Scientist: The surface to cover is a patch on a NUDIX hydrolase domain-like protein from Mucorales, where greasy side chains on neighbouring strands sit among charged ones, with a loop alongside. The binder is a nanobody. Both the structures and the outcomes we discuss are computed; no assay stands behind them. Residues are numbered straight along each chain.

Target: EYGLTAREGRANNTVDENGIRQVAGCLPIDPINHRFLLITSTSDKNVWVIPKGGWEQDETVRQAAMRETWEEAGVKGPLTRHIGTFVEKAREGGIRAHHWIYEMEIREVAQRFPEEHKRERRW
Starting nanobody: EVQLVESGGGLVQAGGFLRLSCELRGSTDSGDTIAWFRQAPGKEREFVAGMFLITFYAEFVKGRFTISRDNAKSTVYLQMSSLKPEDTAIYFCARRSGLAVAYRAENFDYWGRGTQVTVSS

Folding the sequences together gives this model.
Amino acid sequence: EYGLTAREGRANNTVDENGIRQVAGCLPIDPINHRFLLITSTSDKNVWVIPKGGWEQDETVRQAAMRETWEEAGVKGPLTRHIGTFVEKAREGGIRAHHWIYEMEIREVAQRFPEEHKRERRW
Amino acid sequence: EVQLVESGGGLVQAGGFLRLSCELRGSTDSGDTIAWFRQAPGKEREFVAGMFLITFYAEFVKGRFTISRDNAKSTVYLQMSSLKPEDTAIYFCARRSGLAVAYRAENFDYWGRGTQVTVSS
Repeated sequence: EYGLTAREGRANNTVDENGIRQVAGCLPIDPINHRFLLITSTSDKNVWVIPKGGWEQDETVRQAAMRETWEEAGVKGPLTRHIGTFVEKAREGGIRAHHWIYEMEIREVAQRFPEEHKRERRW
Repeated sequence: EVQLVESGGGLVQAGGFLRLSCELRGSTDSGDTIAWFRQAPGKEREFVAGMFLITFYAEFVKGRFTISRDNAKSTVYLQMSSLKPEDTAIYFCARRSGLAVAYRAENFDYWGRGTQVTVSS
């Protein structure tokens, strides 16, 4: 259990017509040095993930992708394309979430950011 | 139920080529990370290559192996070139939920049975 039960996310998170949670995130790209930015998973420091999180009702999916990327990875920049929408399946075969993943061209890398104390960044 | 089936292993001479296949049976989930590991006799499994939105490789692989995916066939490939005798091992494909770079065996929850690759000198 990883600390998600105290959040107001269900009331504020976007779901589709079948009640499936919508998640947005980015693959942040440094096109000059030809590298990607990843962050540590909060559940396993040996796993590196793209920044992503719940799409909230008061924002567009693109806004959610950018917000989560700022909060978790401390980078900003324009979204250059929609890479795809990916299905997260439950172990028993149902669909747990849809993941809207965008490519972000990194324009700014902050030294301080919201989740800096629980995330490491890796290129 | 997710099932991984490897094929394409065999005996090959040093300097040769081999392409391993990992067929993803059952529920395919484009949000998964797929990786290849190998295990030589008497050694622990070691990470070789993986992919989700990007590809990532172990340092010893650099430039010799390429991981790719054919979504129409639900198959992930490991194209091996410039093979060396030290590449001899049983090669496993593995899957985990989530879009991630992961390179430790304990980070993966579904495993194939493995396919033997033997590189003769």

How does the nanobody sit on that patch?

Colleague: In the model, all three binding loops take part. In CDR1, S27 hydrogen-bonds to target K89, D29 lies against K89, and S30 rests on target F86. In CDR2, F52, L53 and I54 cover target I50, F86, and L27 with F36. In CDR3, L99 meets target I101, V101 sits on target L38 and pairs backbone to backbone with W48, R104 leans on N46, and N107 hydrogen-bonds to D44.

Scientist: Trial 1 is G31F + D32Y, in CDR1. G31 only grazes target F86 and V87, and D32 has no lasting contact. Predict the direction in which the pair shifts affinity for the target.

Colleague: Upward; affinity is predicted to rise by a large margin, so both substitutions enter the working design. F31 now covers target K52, F86, E88 and H99, and its backbone bonds to that of V87. S30 also bonds to V87, and T28 replaces S27 as K89's partner. The likely reason is the aromatic surface that glycine lacks. Y32 still touches nothing steadily, but the pair isn't separated.

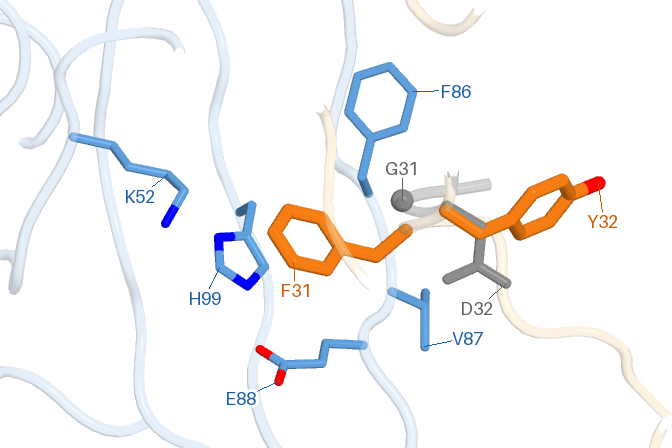
Close-up of G31F and D32Y, with the old side chains gray, the new ones orange and target residues K52, F86, V87, E88 and H99 blue. In every panel, a dashed line is a polar contact in that particular model; the text goes by what most predictions agree on, which may be fewer bonds.

Scientist: Trial 2 is L53I + L99R. L53, in CDR2, sits on target I83 and F86; L99, in CDR3, brushes V49, I50 and F86. Will the target be bound less tightly after this?

Colleague: Yes, much less tightly, by the prediction, and the working design stands. The modelled complex is too uncertain to read new contacts from. A charged arginine probably suits this greasy area poorly, though L53I may contribute.

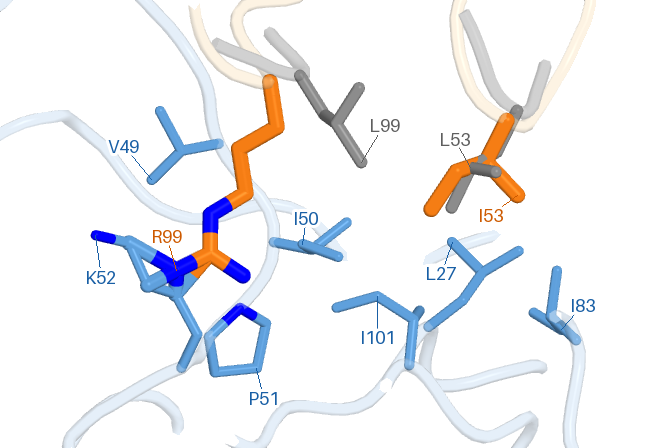
Close-up of L53I and L99R, with target residues L27, V49, I50, P51, K52, I83 and I101.

Scientist: Trial 3 is D29S + R96H. D29, in CDR1, lies against target K89, and R96, in CDR3, skims V47. Does this variant retain less affinity for the target than the working design?

Colleague: Yes, it is predicted to retain far less, so neither substitution is kept. No trustworthy placement emerges to show what S29 and H96 do. Serine gives up the negative charge beside positive K89, which may matter, but R96H is a possible cause too.

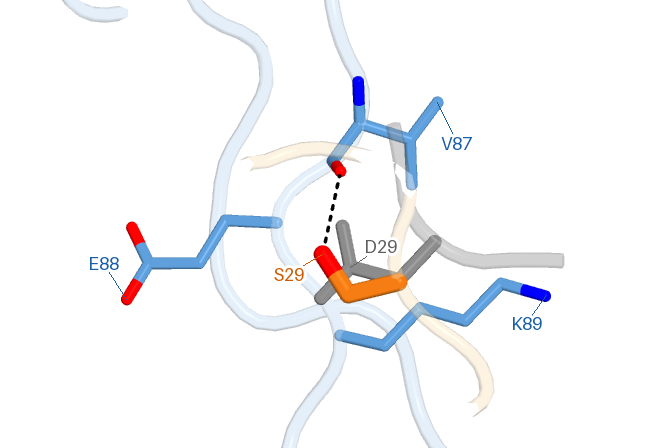
Close-up of D29S, with target residues V87, E88 and K89.

Scientist: Trial 4 is V101R alone, in CDR3. V101 rests on target L38 and shares a backbone bond with W48. May I ask you to tell me whether this variant binds the target less or more avidly than the working design?

Colleague: Far less avidly, according to the prediction, and V101 stays. The model can't settle how the variant docks. A long, charged side chain in place of a small greasy one may be hard for this version of the loop to accommodate.

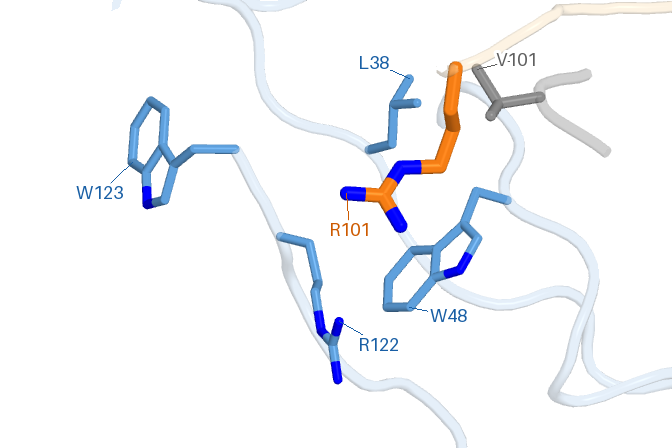
Close-up of V101R, with target residues L38, W48, R122 and W123.

Scientist: Trial 5 is Y103Q, also in CDR3, where Y103 just reaches target R122. Predict the direction in which it shifts affinity.

Colleague: Neither direction; predicted affinity is about the same, and the working design keeps Y103. Q103 makes no steady contact. The tyrosine had little hold on the target, so there was probably little to lose.

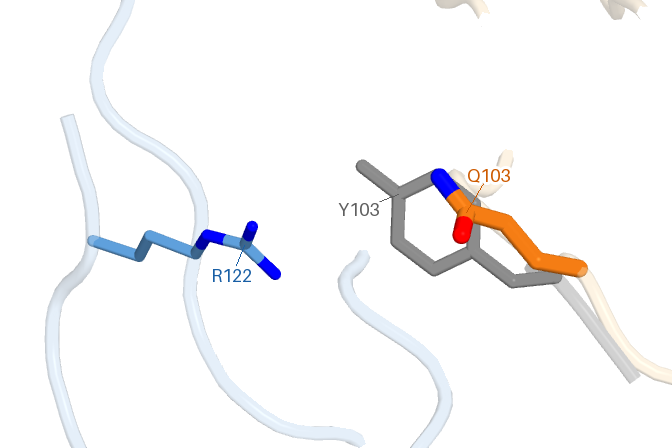
Close-up of Y103Q, with target residue R122.

Scientist: Trial 6 is I54L, in CDR2. I54 sits on target L27 and F36. Will the target be bound less tightly after this substitution?

Colleague: Yes, less tightly, in the prediction, so I54 remains. L54 still covers L27 and F36, and nearby F52, L53 and R96 even gain contacts with target L38, I50 and V47. The contacts don't explain the loss; leucine's different shape may simply fit less well.

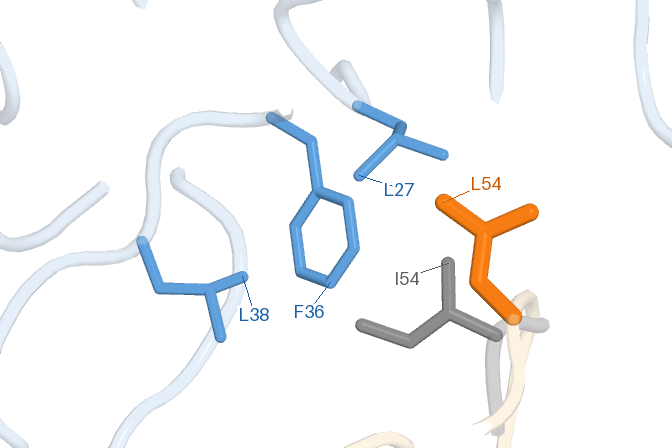
Close-up of I54L, with target residues L27, F36 and L38.

Scientist: Trial 7 is L99M, in CDR3. L99 only skims target V49, I50 and F86. Does the variant retain less affinity than the working design?

Colleague: No, it is predicted to hold more, and M99 joins the working design. M99 settles on target F86 and I101, and L53 reaches I101 as well. Methionine is longer and more flexible than leucine but still greasy, which probably helps it find those partners.

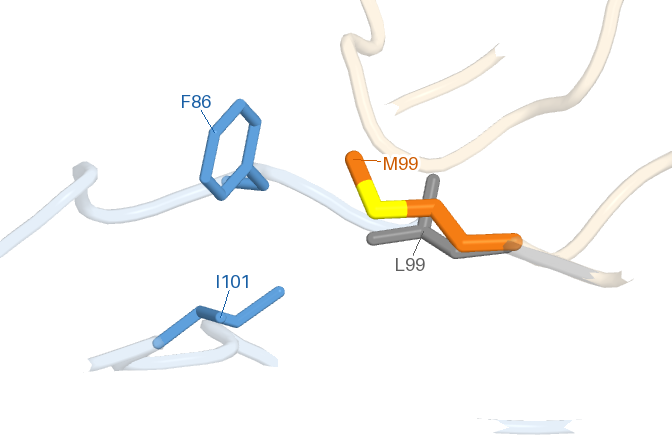
Close-up of L99M, with target residues F86 and I101.

Scientist: Trial 8 is S27F + D29W, in CDR1. S27 has no steady contact now, while D29 lies against target V87 and K89. Does the variant bind less or more avidly than the working design?

Colleague: Less avidly, the prediction says, and both substitutions are dropped. F27 finds no partner. W29 keeps K89 but not V87, and three other contacts go: T28 with K89, S30 with F86, and M99 with I101. Losing the acid beside K89 may be part of it, but the pair isn't separated.

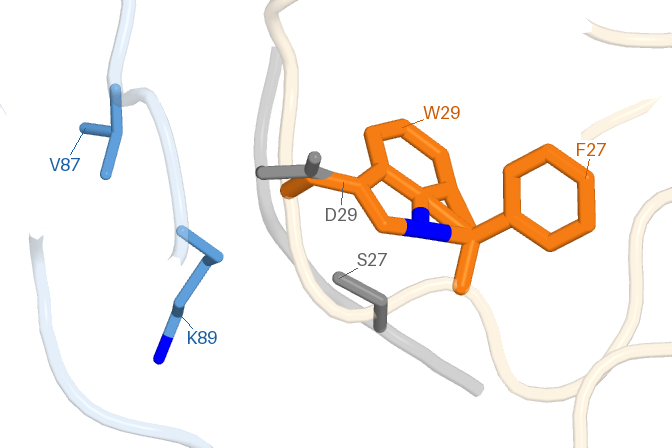
Close-up of S27F and D29W, with target residues V87 and K89.

Scientist: Trial 9 is S30T + V101R. S30 rests on target F86 and bonds to V87's backbone through both its side chain and its own backbone; V101 has its contacts with L38 and W48. Which way does affinity shift?

Colleague: Downward, and by a lot, in the prediction; the working design is unchanged. The interface can't be modelled with any certainty. Threonine keeps serine's hydroxyl, so the arginine is the likelier problem, as it also fares badly alone.

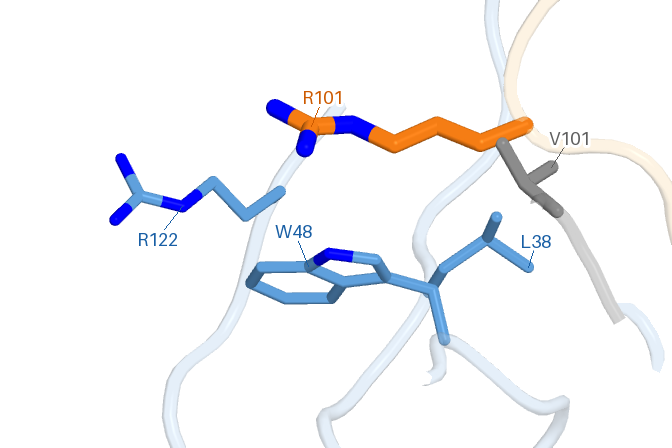
Close-up of V101R, with target residues L38, W48 and R122.

Scientist: Trial 10 is S30T + M99L + V101R. M99 covers target F86 and I101, and S30 and V101 are as before. Will the target be bound less tightly?

Colleague: Yes, far less tightly, as predicted, and nothing is carried forward. Again the model offers no dependable docking. Putting leucine back at 99 doesn't rescue the arginine, though three substitutions together can't be ranked.

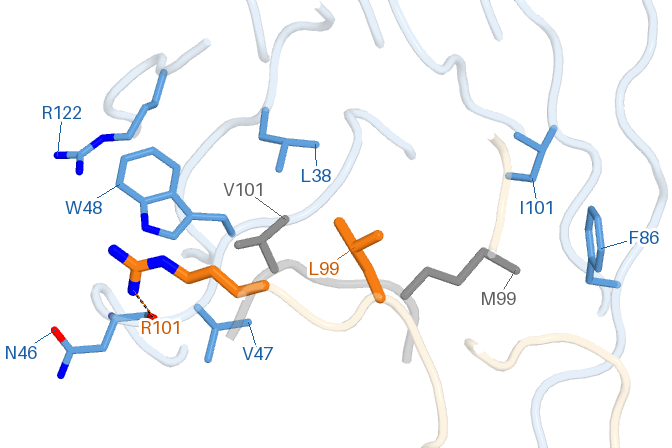
Close-up of M99L and V101R, with target residues L38, N46, V47, W48, F86, I101 and R122.

Scientist: Trial 11 is L53I + I54Y + R104S. L53 sits among target I83, F86 and I101, I54 on L27 and F36, and R104 on N46. Does this variant retain less affinity than the working design?

Colleague: Yes, far less by prediction, so all three are discarded. The new contacts can't be made out. Serine is probably too short to replace arginine against N46, but any of the three could be responsible.

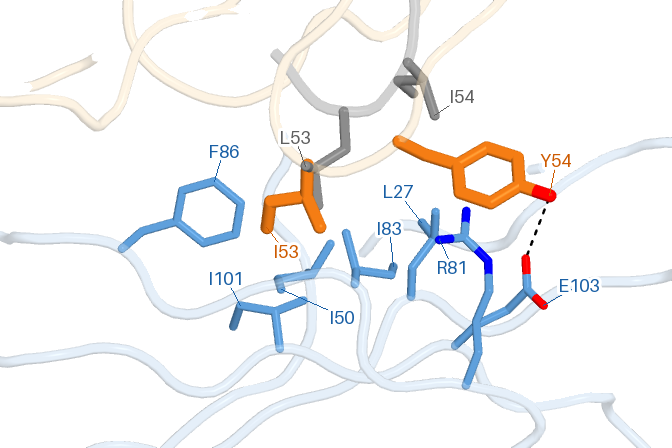
Close-up of L53I and I54Y, with target residues L27, I50, R81, I83, F86, I101 and E103.

Scientist: Trial 12 is S30T + V101R + F108Y. S30 and V101 hold their usual contacts with F86, V87, L38 and W48; F108, in CDR3, has no steady one. Less or more avidly than the working design?

Colleague: Far more avidly, in the prediction, and all three enter the working design. T30 and R101 keep every contact of the residues they replace. D29 trades V87 for E88, L53 adds L27, and A102 adds V47. Trial 9 has the same changes without F108Y, so the tyrosine makes the difference. Y108 doesn't steadily touch the target, so its effect may lie within the nanobody; the contacts don't say how.

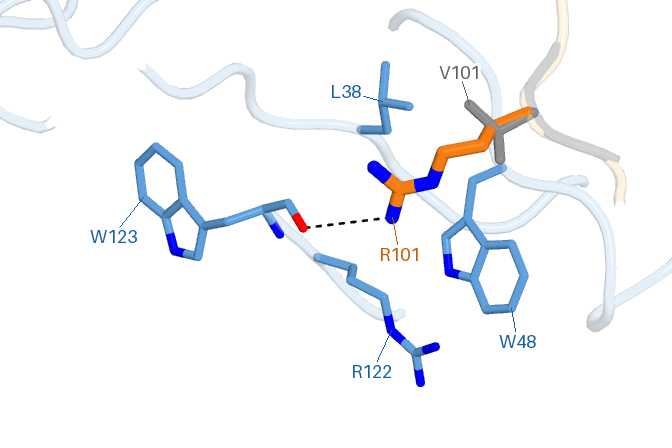
Close-up of V101R, with target residues L38, W48, R122 and W123.

Scientist: Trial 13 is T30S + R101V + R104F. T30 and R101 have the contacts just described, and R104 leans on target N46. Predict the direction.

Colleague: Downward, by a large predicted margin, so the working design holds. S30, V101 and F104 all keep their predecessors' contacts; only L53 with L27 and A102 with V47 are lost. That seems a thin explanation. V101 may suit the loop less well now that Y108 is present, but R104F also removes a charge.

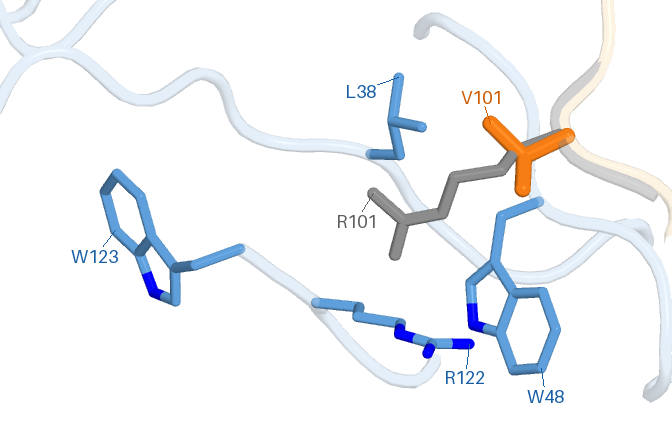
Close-up of R101V, with target residues L38, W48, R122 and W123.

Scientist: Trial 14 is F31S + F52K. F31 covers target K52, F86, E88, H99 and I101, and the nanobody's F52 barely meets I50. Will the target be bound less tightly?

Colleague: Yes, much less tightly, the prediction suggests, and both phenylalanines stay. The docking is too unsure to describe. Serine can't replace F31's broad aromatic surface, which probably counts heavily, though F52K isn't cleared.

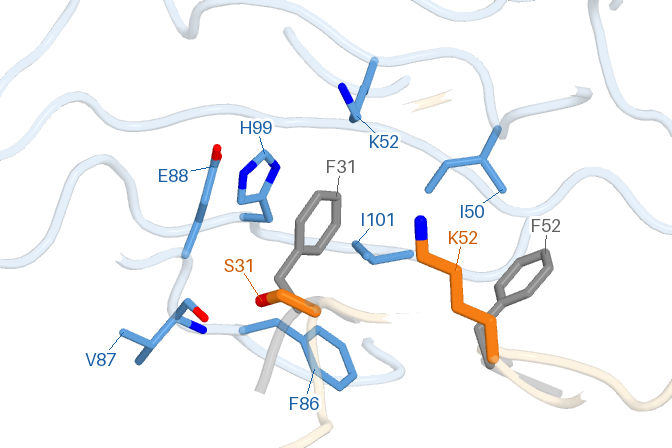
Close-up of F31S and F52K, laid onto the earlier design's pose, with target residues I50, K52, F86, V87, E88, H99 and I101.

Scientist: Trial 15 is T30L + L53Q + A102N. T30 bonds to V87 and rests on F86, L53 sits among target L27, I83, F86 and I101, and A102 touches V47. Does the variant retain less affinity?

Colleague: Yes, it is expected to retain far less, and none of it is kept. No reliable pose remains to inspect. A polar glutamine among those greasy residues is a likely contributor, but not an isolated one.

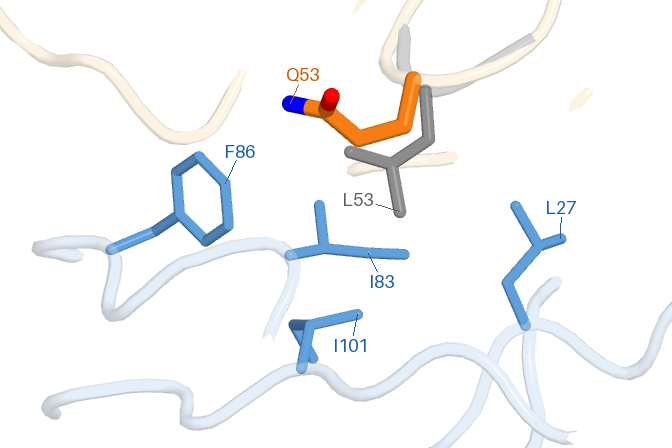
Close-up of L53Q, with target residues L27, I83, F86 and I101.

Scientist: Trial 16 is R101Y + D109P, both in CDR3. R101 sits on target L38 and pairs with W48's backbone, and D109 grazes R91. Less or more avidly?

Colleague: Far less avidly, as modelled, so R101 and D109 stay. Y101 actually gains contacts with W48 and R122, including a hydrogen bond to R122, while P109 touches nothing steadily. L53 loses L27 and M99 loses I101. The extra contacts don't explain the drop; proline's rigidity may disturb the loop.

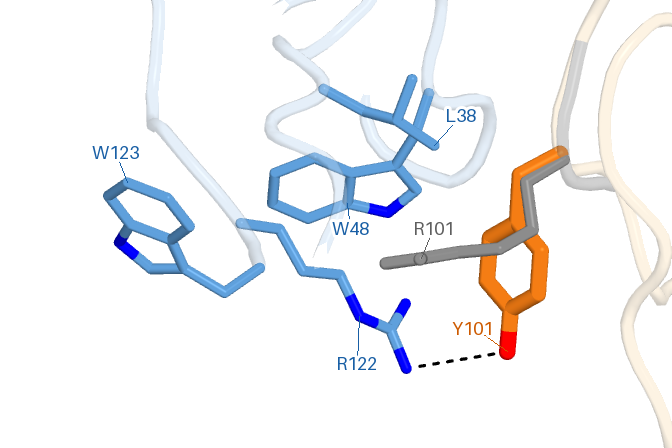
Close-up of R101Y, with target residues L38, W48, R122 and W123.

Scientist: Which design ends up best?

Colleague: The one from trial 12, predicted to be far better than the start. It carries S30T, G31F, D32Y, L99M, V101R and F108Y.

Best design: EVQLVESGGGLVQAGGFLRLSCELRGSTDTFYTIAWFRQAPGKEREFVAGMFLITFYAEFVKGRFTISRDNAKSTVYLQMSSLKPEDTAIYFCARRSGMARAYRAENYDYWGRGTQVTVSS

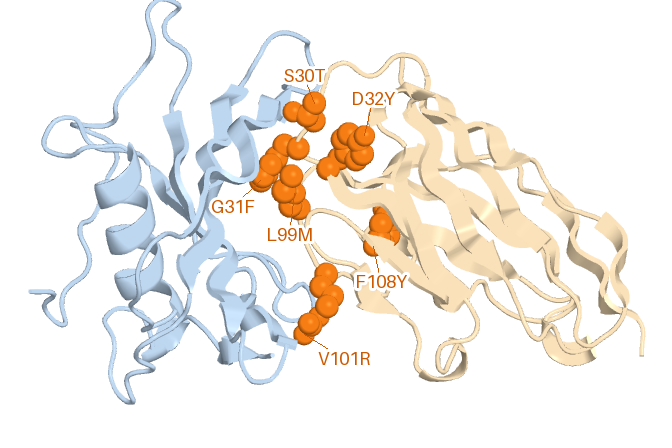
The whole complex, target pale blue and nanobody pale orange, with the side chains that differ from the start as orange spheres.

Scientist: So what does this target want from a binder?

Colleague: The predictions favor a greasy core around target F86 and I101. Position 31 wants a large aromatic, 53 a leucine, and 99 a methionine, which beats leucine in a direct comparison. Position 54 wants isoleucine, since even leucine costs affinity there. At the edges, they favor an acid at 29 near K89, a small hydroxyl residue at 30 bonding to V87, and arginine at 104 against N46. Apart from 99 and 54, those preferences rest on substitutions made in company, so they are less certain. N107's bond to D44 is never tested.

Position 101 depends on its surroundings: arginine fails with F108 and succeeds with Y108. Position 103 tolerates glutamine.

What to avoid, on these predictions, is polar or charged side chains in the greasy core, and loss of the acid facing K89. Nor should contacts alone decide: I54L and R101Y + D109P both gain some and still fall behind.